The target is the SpoVG-like protein of Candidatus Deianiraea vastatrix.

Target sequence: MNDYVTEINIEIVKPQNGLIGFANIVIEGNIYLFGIAIYKKLNAEGYRLLYPKKNGFSLFHPINKETSIAIEEAIFSKLKSVINKSCEGYDRYNSDNNSSL

Starting nanobody, numbered sequentially along the chain: EVQLVESGGGLVRAGGSLRLSCAASLRTSSLYILIMGWFRQDPGKEREFVAAISRFSGRTSYPDSVKGRFTISKDNARNAVYLQMNNLKPEDTAVYYCAVIAMDVDVGELQDYWGQGTQVTVSS

Predicted complex (target, then binder):
């Protein structure tokens, strides 16, 4: 965990319209941010984030590219770990992408 | 889109306890509940935040006025949230509202939904 994003919690949901989950993060151990949506890109590899809005207004968002990338890297790294661990924990050690048994 | 049903309110003596319950019913698959919580309101006053819990992480938040006396908890399988209220004081008398914040993925925005409220009365 880097010093900037000090805690990440990923909630995987049933995929719908590209949505695969939500992230909650803690910034520098002090600021809790929730409601960041995680989408799988439709026609490319990888993921994108949607920062929460209400009544047409952004509730929060990064204000520069460096911060946006830092948050993305943290969330996507954790997401890949969660997805990979879930697949490994699901199979009985004998399944890669083919659940033989 | 989300129906919230509160229960557990009533009359109790100061120093007593009550447990409020709230069950959420989702009528559409486009909504994802992210936060569940409780607010309270006296007539003619602004609604006061009481407690919130993150549906997935379980992180909780309380104002100083109830911290240590009230405990929020959840049951994700039932889409339910509970408020255990201990050491109740007359100033805790209010209508208590269950609330959720959900993401509506069809419009890409957070939405808030509220229950009808349940009366809590704390007598001296």
């Amino acid at each position: 965990m880097n010093d900037y994003v000090t805690e990440i919690n990923i909630e995987i949901v049933k995929p719908q319209n590209g949505l695969i989950g939500f992230a909650n993060i803690v910034i520098e151990g002090n600021i809790y941010l929730f409601g960041i949506a995680i989408y799988k890109k439709l026609n490319a590899e990888g993921y994108r984030l949607l920062y929460p809005k209400k009544n047409g207004f952004s509730l929060f968002h990064p204000i520069n590219k460096e911060t946006s990338i830092a948050i993305e890297e943290a969330i996507f790294s954790k997401l890949k770990s969660v997805i990979n661990k879930s697949c490994e924990g699901y199979d009985r050690y004998n399944s890669d992408n083919n659940s033989s048994l | 889109e989300v129906q919230l049903v509160e229960s557990g309110g009533g009359l109790v003596r100061a120093g007593g306890s009550l447990r409020l319950s709230c069950a959420a019913s989702l009528r559409t698959s486009s909504l994802y509940i992210l936060i569940m919580g409780w607010f309270r309101q006296d007539p003619g006053k602004e609604r006061e935040f009481v407690a919130a819990i993150s549906r997935f992480s379980g992180r909780t938040s309380y104002p100083d006025s109830v911290k240590g006396r009230f405990t929020i908890s959840k049951d994700n399988a039932r889409n339910a949230v509970y408020l255990q209220m201990n050491n109740l004081k007359p100033e805790d008398t209010a209508v208590y509202y269950c609330a959720v914040i959900a993401m509506d993925v069809d419009v890409g925005e957070l939405q808030d939904y509220w229950g009808q409220g349940t009366q809590v009365t704390v007598s001296s």

All structures and outcomes described here are computed, and none has been measured experimentally.

## Candidate 1: L34M+M103I

Modelling L34M+M103I suggests much poorer binding than that of the starting nanobody, which remains the working design. Binder L34, in CDR1, rests against target F22 and F34, while binder M103, in CDR3, also meets F22. The swaps preserve hydrophobicity but alter shape, which may matter against these aromatic rings. The candidate has no reliable pose, however, so its contacts are unknown.

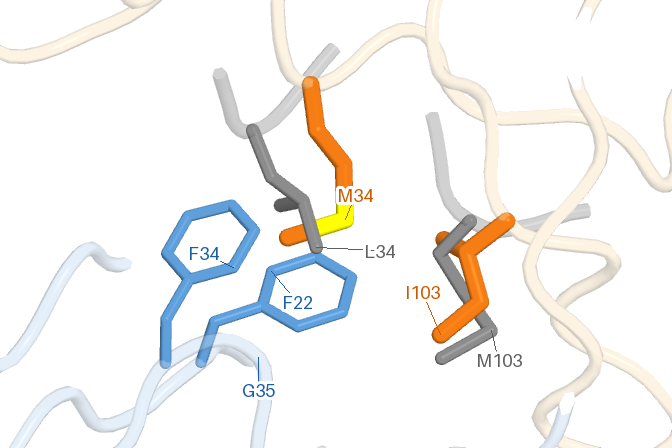
L34M+M103I near target F22, F34 and G35, with old side chains in gray, new ones in orange and target residues in blue. Throughout, dashed lines are the polar contacts of just the one model drawn; only those that persist from model to model count as bonds in the text.

## Candidate 2: S29A+F56S

Predicted affinity falls sharply after S29A+F56S. In the working design, CDR1 residue S29 only grazes target Q16, whereas the ring of F56, in CDR2, lies against target E11. Losing that broad ring is a plausible cost, but the swaps come together and the model cannot place the candidate with confidence.

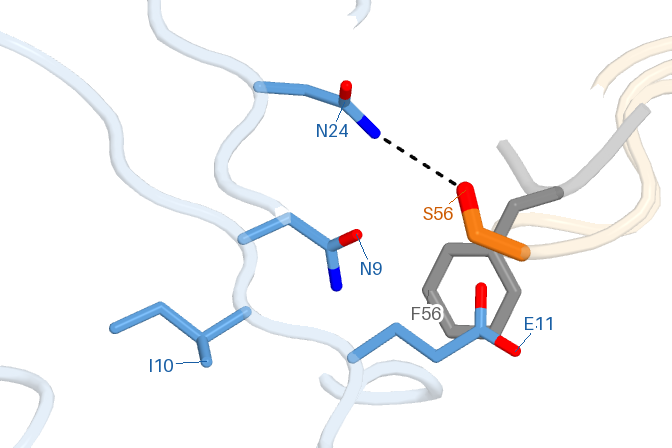
F56S beside target N9, I10, E11 and N24.

## Candidate 3: L34V+G108S

Introduced into the working design, L34V+G108S produces a large predicted loss of binding. Valine is shorter than the leucine that spans target F22 and F34, and serine restricts the CDR3 backbone where G108 brushes target L50 and K53. No dependable pose emerges. Two unfavorable candidates now involve binder L34, although neither isolates it.

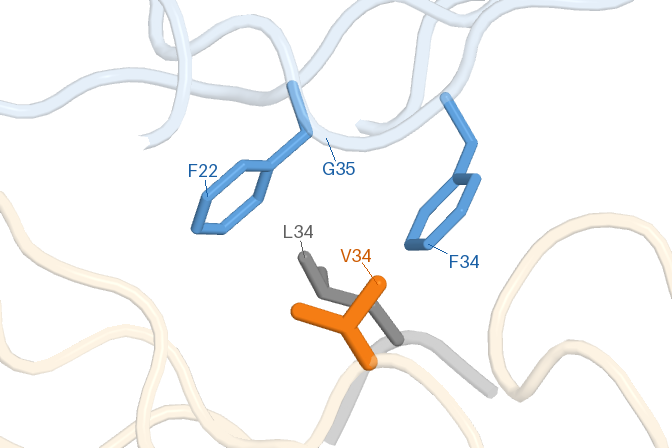
L34V near target F22, F34 and G35.

## Candidate 4: Y32L

The Y32L variant is predicted to engage the target far less strongly than the working design. Binder Y32, in CDR1, nestles against target V13, L19 and F22 and hydrogen-bonds to Q16 and the backbone of K14. The variant's pose is uncertain, but leucine has neither ring nor hydroxyl, suggesting that hydrophobicity alone is insufficient here.

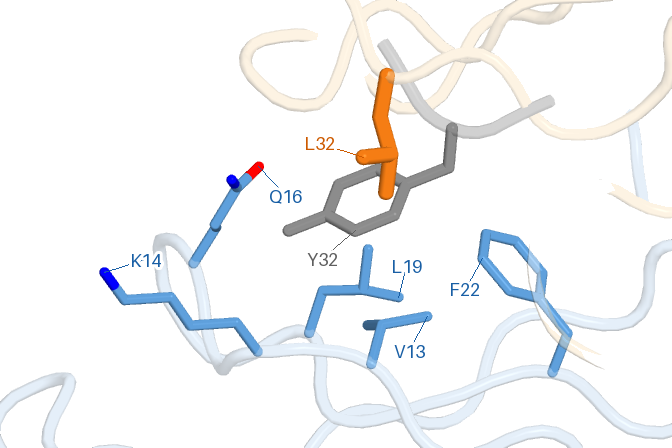
Y32L among target V13, K14, Q16, L19 and F22.

## Candidate 5: R59L+L110T

For R59L+L110T, the prediction is greatly reduced binding. Binder R59, in CDR2, forms a salt bridge with target E7 and leans on target Y32. Binder L110, in CDR3, contacts target F34 and P52 and makes a backbone-to-backbone hydrogen bond with K53. One swap removes a charge and the other introduces a short, branched side chain, but without a credible pose the cause stays unresolved.

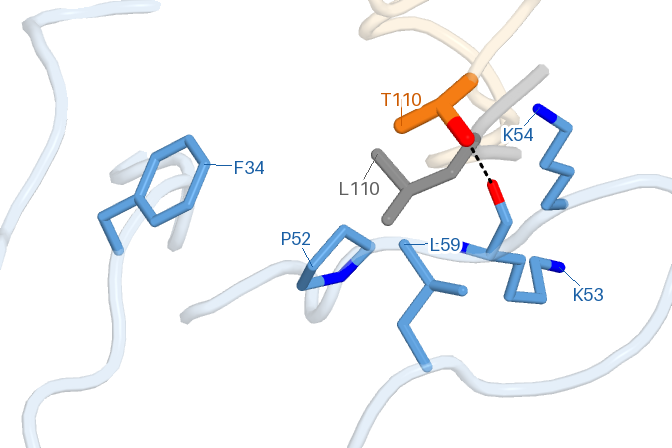
L110T near target F34, P52, K53, K54 and L59.

## Candidate 6: S54G+V105G

Modelling S54G+V105G suggests essentially unchanged binding, and the working design stays. Glycine at CDR2 position 54 gives up the hydrogen bond to target N24. At CDR3 position 105, packing on target L19 gives way to a backbone hydrogen bond with target Y39. Other contacts shift too, with binder S29 and D106 gaining bonds to target Q16 and N17, so gains may offset losses.

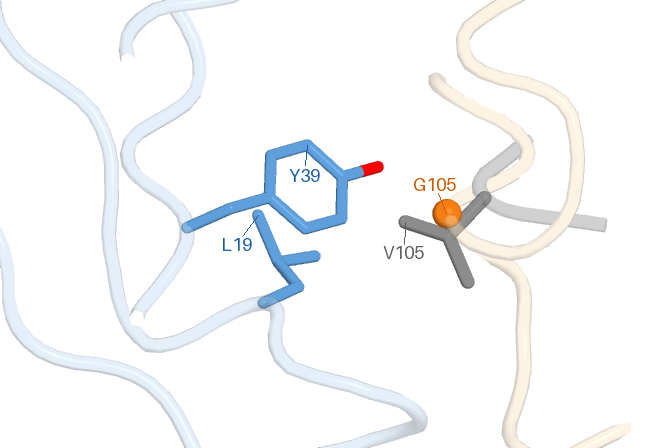
V105G near target L19 and Y39.

## Candidate 7: S57N+R59K

Affinity is predicted to decrease with S57N+R59K. In CDR2, S57 sits against target N9, whereas N57 merely skims target Y32. K59 keeps a positive charge but holds no steady contact, losing the salt bridge to target E7. The pose also shifts, and binder Y32 and S54 lose their bonds to target Q16 and N24, so the cost may be spread across the interface.

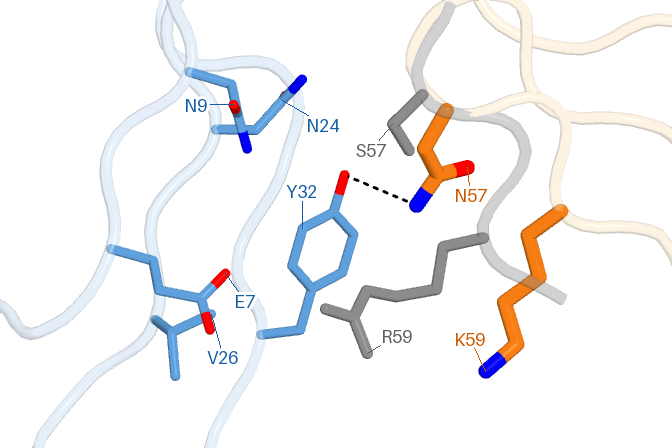
S57N+R59K beside target E7, N9, N24, V26 and Y32.

## Candidate 8: S54N+G108E

S54N+G108E produces a large predicted gain in binding, and this candidate becomes the working design. Where binder G108 made only glancing contact, E108 forms a salt bridge with target R48 and lies against L50. Binder N54 trades the serine's hydrogen bond to target N24 for light contact with target N24, Y32 and F34. The new charge pair is the likelier explanation, though the swaps are not tested separately.

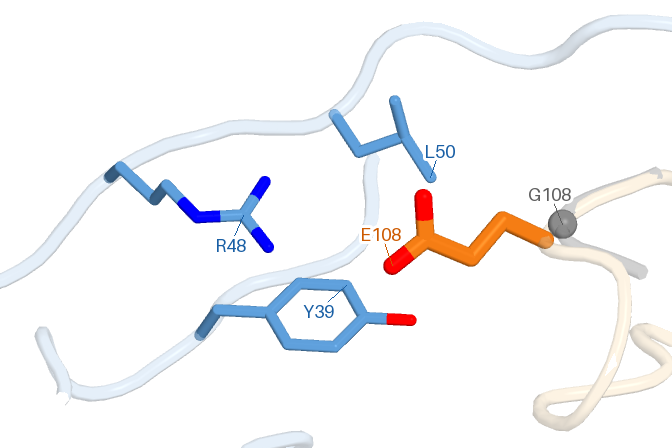
G108E near target Y39, R48 and L50.

## Candidate 9: I35A

The I35A variant is expected to bind more strongly than the working design, and it is carried forward. Despite its size, A35 in CDR1 still contacts target F34. Around it, binder L34 regains contact with that ring, N54 hydrogen-bonds to target N24, and the S29 backbone bonds to target Q16. Removing bulk may let the neighboring loops settle more closely on the target.

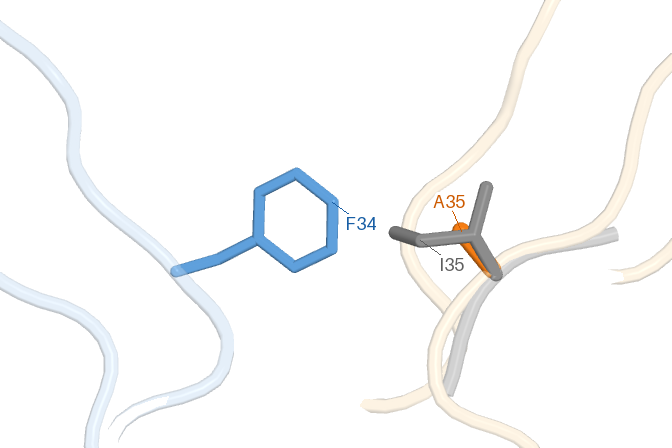
I35A beside target F34.

## Candidate 10: S30N+Y32P

The prediction for S30N+Y32P is much weaker binding. In CDR1, N30 turns a faint contact with target Q16 into a backbone hydrogen bond. P32 still meets target L19 and F22, but loses V13 and both of the tyrosine's hydrogen bonds. As with leucine, a nonpolar replacement appears to do only part of the job, and proline may also constrain the loop.

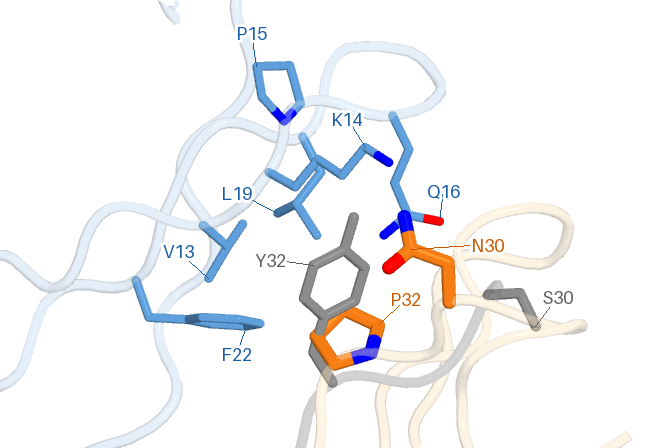
S30N+Y32P near target V13, K14, Q16, L19 and F22.

## Candidate 11: Y32R+L34T

Modelling Y32R+L34T points to far poorer binding. Binder R32 preserves the hydrogen bonds to target K14 and Q16 and the contact with F22, yet no longer covers V13 or L19. Binder T34 keeps target F22 but loses F34. Both swaps shed hydrophobic contact, which the surviving polar bonds apparently cannot make up for.

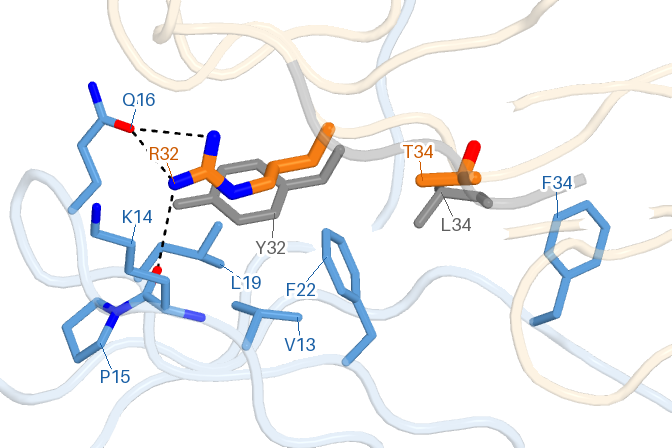
Y32R+L34T among target V13, K14, Q16, L19, F22 and F34.

## Candidate 12: L110Q

Predicted affinity is roughly maintained with L110Q, which is not adopted. Glutamine retains the leucine's contact with target P52 and the backbone bond to K53, losing only K54 locally. A main-chain bond needs no particular side chain, which may explain the tolerance. Elsewhere, the salt bridge from binder R59 to target E7 disappears at no evident net cost.

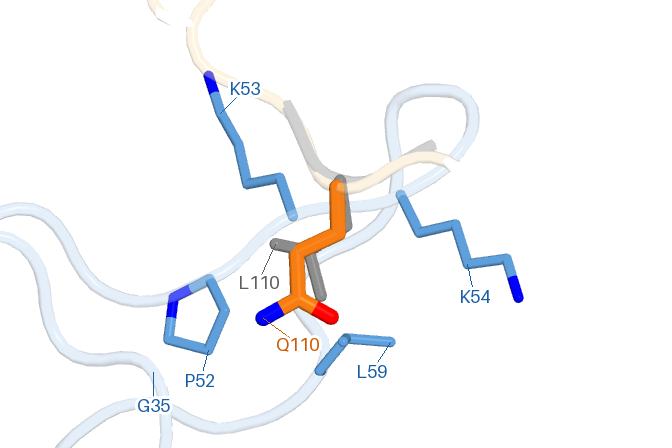
L110Q near target G35, P52, K53, K54 and L59.

## Candidate 13: Y32R+E108R

Introduced into the working design, Y32R+E108R produces a predicted loss of binding. Binder R32 again keeps its hydrogen bonds while leaving target V13 and L19. Binder R108 lies against target Y39 and L50, but loses the glutamate's hydrogen bond to Y39 and replaces the salt bridge with a positive charge close to target R48. Repulsion and reduced packing may both contribute.

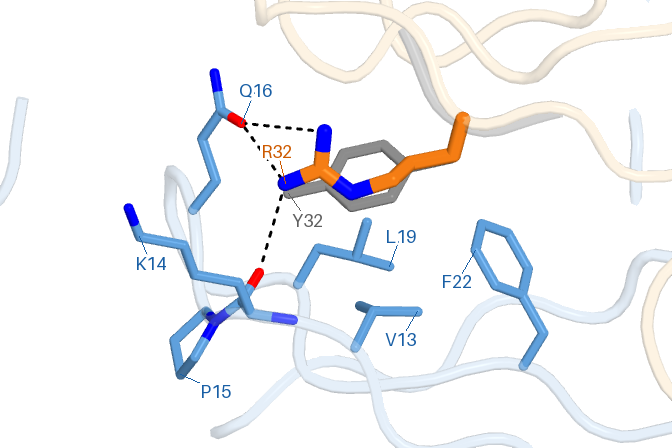
Y32R among target V13, K14, Q16, L19 and F22.

## Candidate 14: R59K+D106R

The R59K+D106R variant is predicted to bind about as strongly as the working design, which is retained. Binder K59 still leans on target Y32 but forms no salt bridge with E7. In CDR3, R106 loses the aspartate's hydrogen bond to target N17 and finds no stable partner. Both links seem dispensable here, although new packing of binder M103 and E108 on target Y39 may compensate.

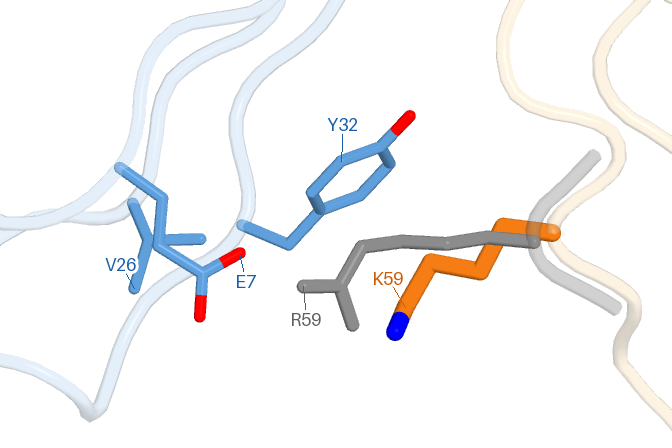
R59K beside target E7, V26 and Y32.

## Candidate 15: S29Q+N54Y

For S29Q+N54Y, the model predicts little change in binding, and neither swap is kept. Binder Q29 hydrogen-bonds to target K14 in place of the earlier backbone bond to Q16. Binder Y54 exchanges hydrogen bonds with target N24 and Y32 for packing against target Y32 and F34. These look like even trades, suggesting that position 54 can use polar or aromatic contact.

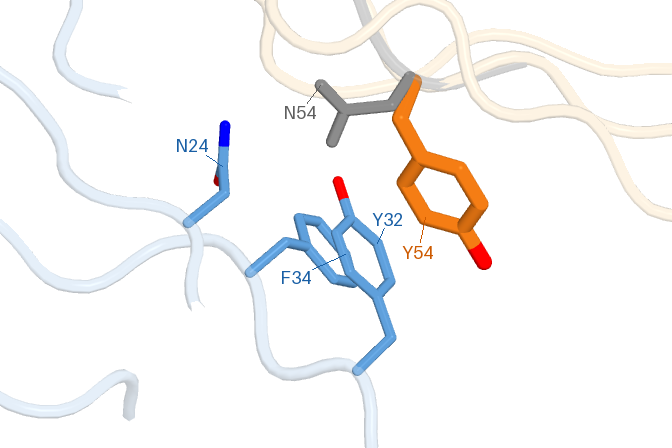
N54Y near target N24, Y32 and F34.

## Candidate 16: Y32A

Modelling Y32A suggests much poorer binding. The alanine only brushes target Q16 and L19, abandoning V13, F22 and the tyrosine's two hydrogen bonds. Together with the leucine, proline and arginine candidates, this single swap supports the inference that the site needs both the broad ring and the hydrogen bonding of tyrosine.

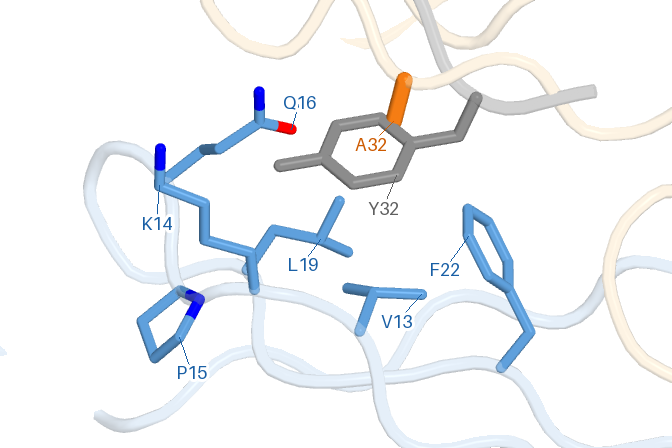
Y32A among target V13, K14, Q16, L19 and F22.

## Candidate 17: S57R+M103F

Predicted affinity increases with S57R+M103F, and the candidate becomes the working design. Binder M103 contacts only target F22, whereas F103 reaches L19, F22, A37 and L50, as expected of a wide ring filling a hydrophobic hollow. Binder R57 remains against target N9 and now hydrogen-bonds to it instead of to target Y32. Either swap could contribute to the gain.

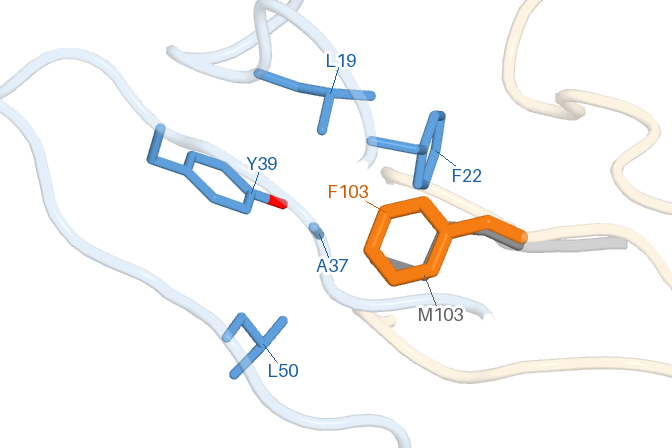
M103F among target L19, F22, A37, Y39 and L50.

## Candidate 18: N54D+R57S

N54D+R57S produces no appreciable change in predicted binding, so the working design stands. Binder D54 keeps the asparagine's hydrogen bond to target Y32 but loses contact with F34. The restored S57 rests on target N9 and returns its hydrogen bond to target Y32. Since the arginine can go without net loss, F103 probably accounts for the preceding gain, although D54 complicates the comparison.

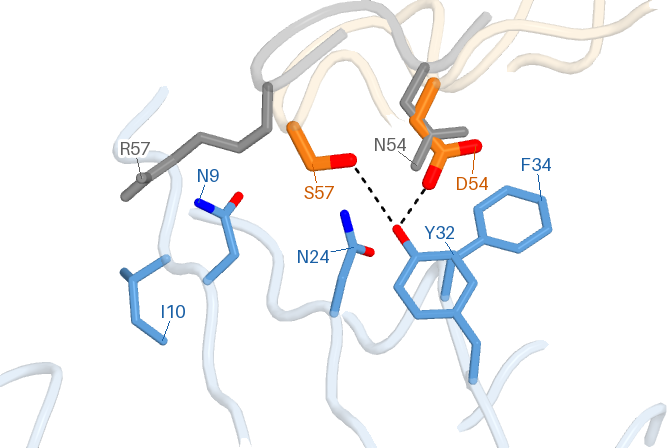
N54D+R57S beside target N9, N24, Y32 and F34.

## The final design

The best design overall is candidate 17, which carries I35A+S54N+S57R+M103F+G108E. Its interface is modelled with confidence, and it is predicted to bind far better than the starting nanobody.

Final sequence: EVQLVESGGGLVRAGGSLRLSCAASLRTSSLYILAMGWFRQDPGKEREFVAAINRFRGRTSYPDSVKGRFTISKDNARNAVYLQMNNLKPEDTAVYYCAVIAFDVDVEELQDYWGQGTQVTVSS

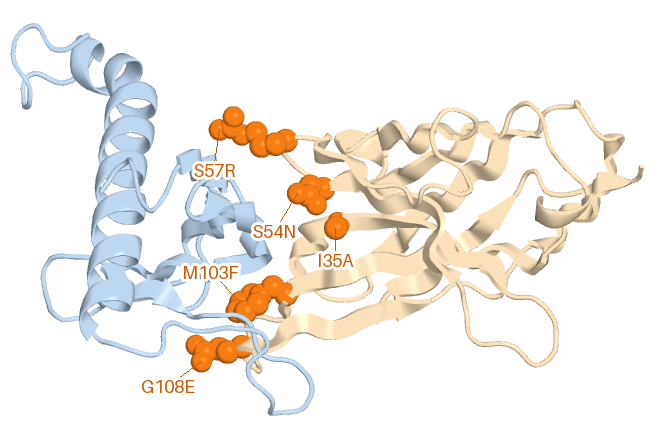
The final complex, with the target in pale blue, the binder in pale orange and side chains that differ from the start as orange spheres.

## What the target wants from a binder

The predictions favor close coverage of the hydrophobic surface around target L19 and F22, supported by polar contacts at its edges. The clearest requirement is tyrosine at binder position 32, which combines packing with hydrogen bonds to target K14 and Q16. Leucine at binder 34 is worth keeping against target F22 and F34, though it is never varied alone, and at 35 a small alanine is preferred to isoleucine.

In CDR3, the predictions favor phenylalanine at 103, extending toward target A37 and L50, and glutamate at 108, facing target R48 and Y39. Both preferences are inferred from paired swaps. Binder 110 accepts leucine or glutamine, each preserving the backbone bond to target K53. Binder E109 and D112 engage the target loop from K53 to G56, but their importance is untested.

Binder positions 54 and 57 appear more permissive, and the salt bridge from binder R59 to target E7 seems optional in the improved designs. The predictions argue against replacing binder Y32, changing the shape of L34 or placing a positive charge opposite target R48. They also suggest caution with S29A+F56S and R59L+L110T, whose large modelled losses cannot be assigned to a single swap.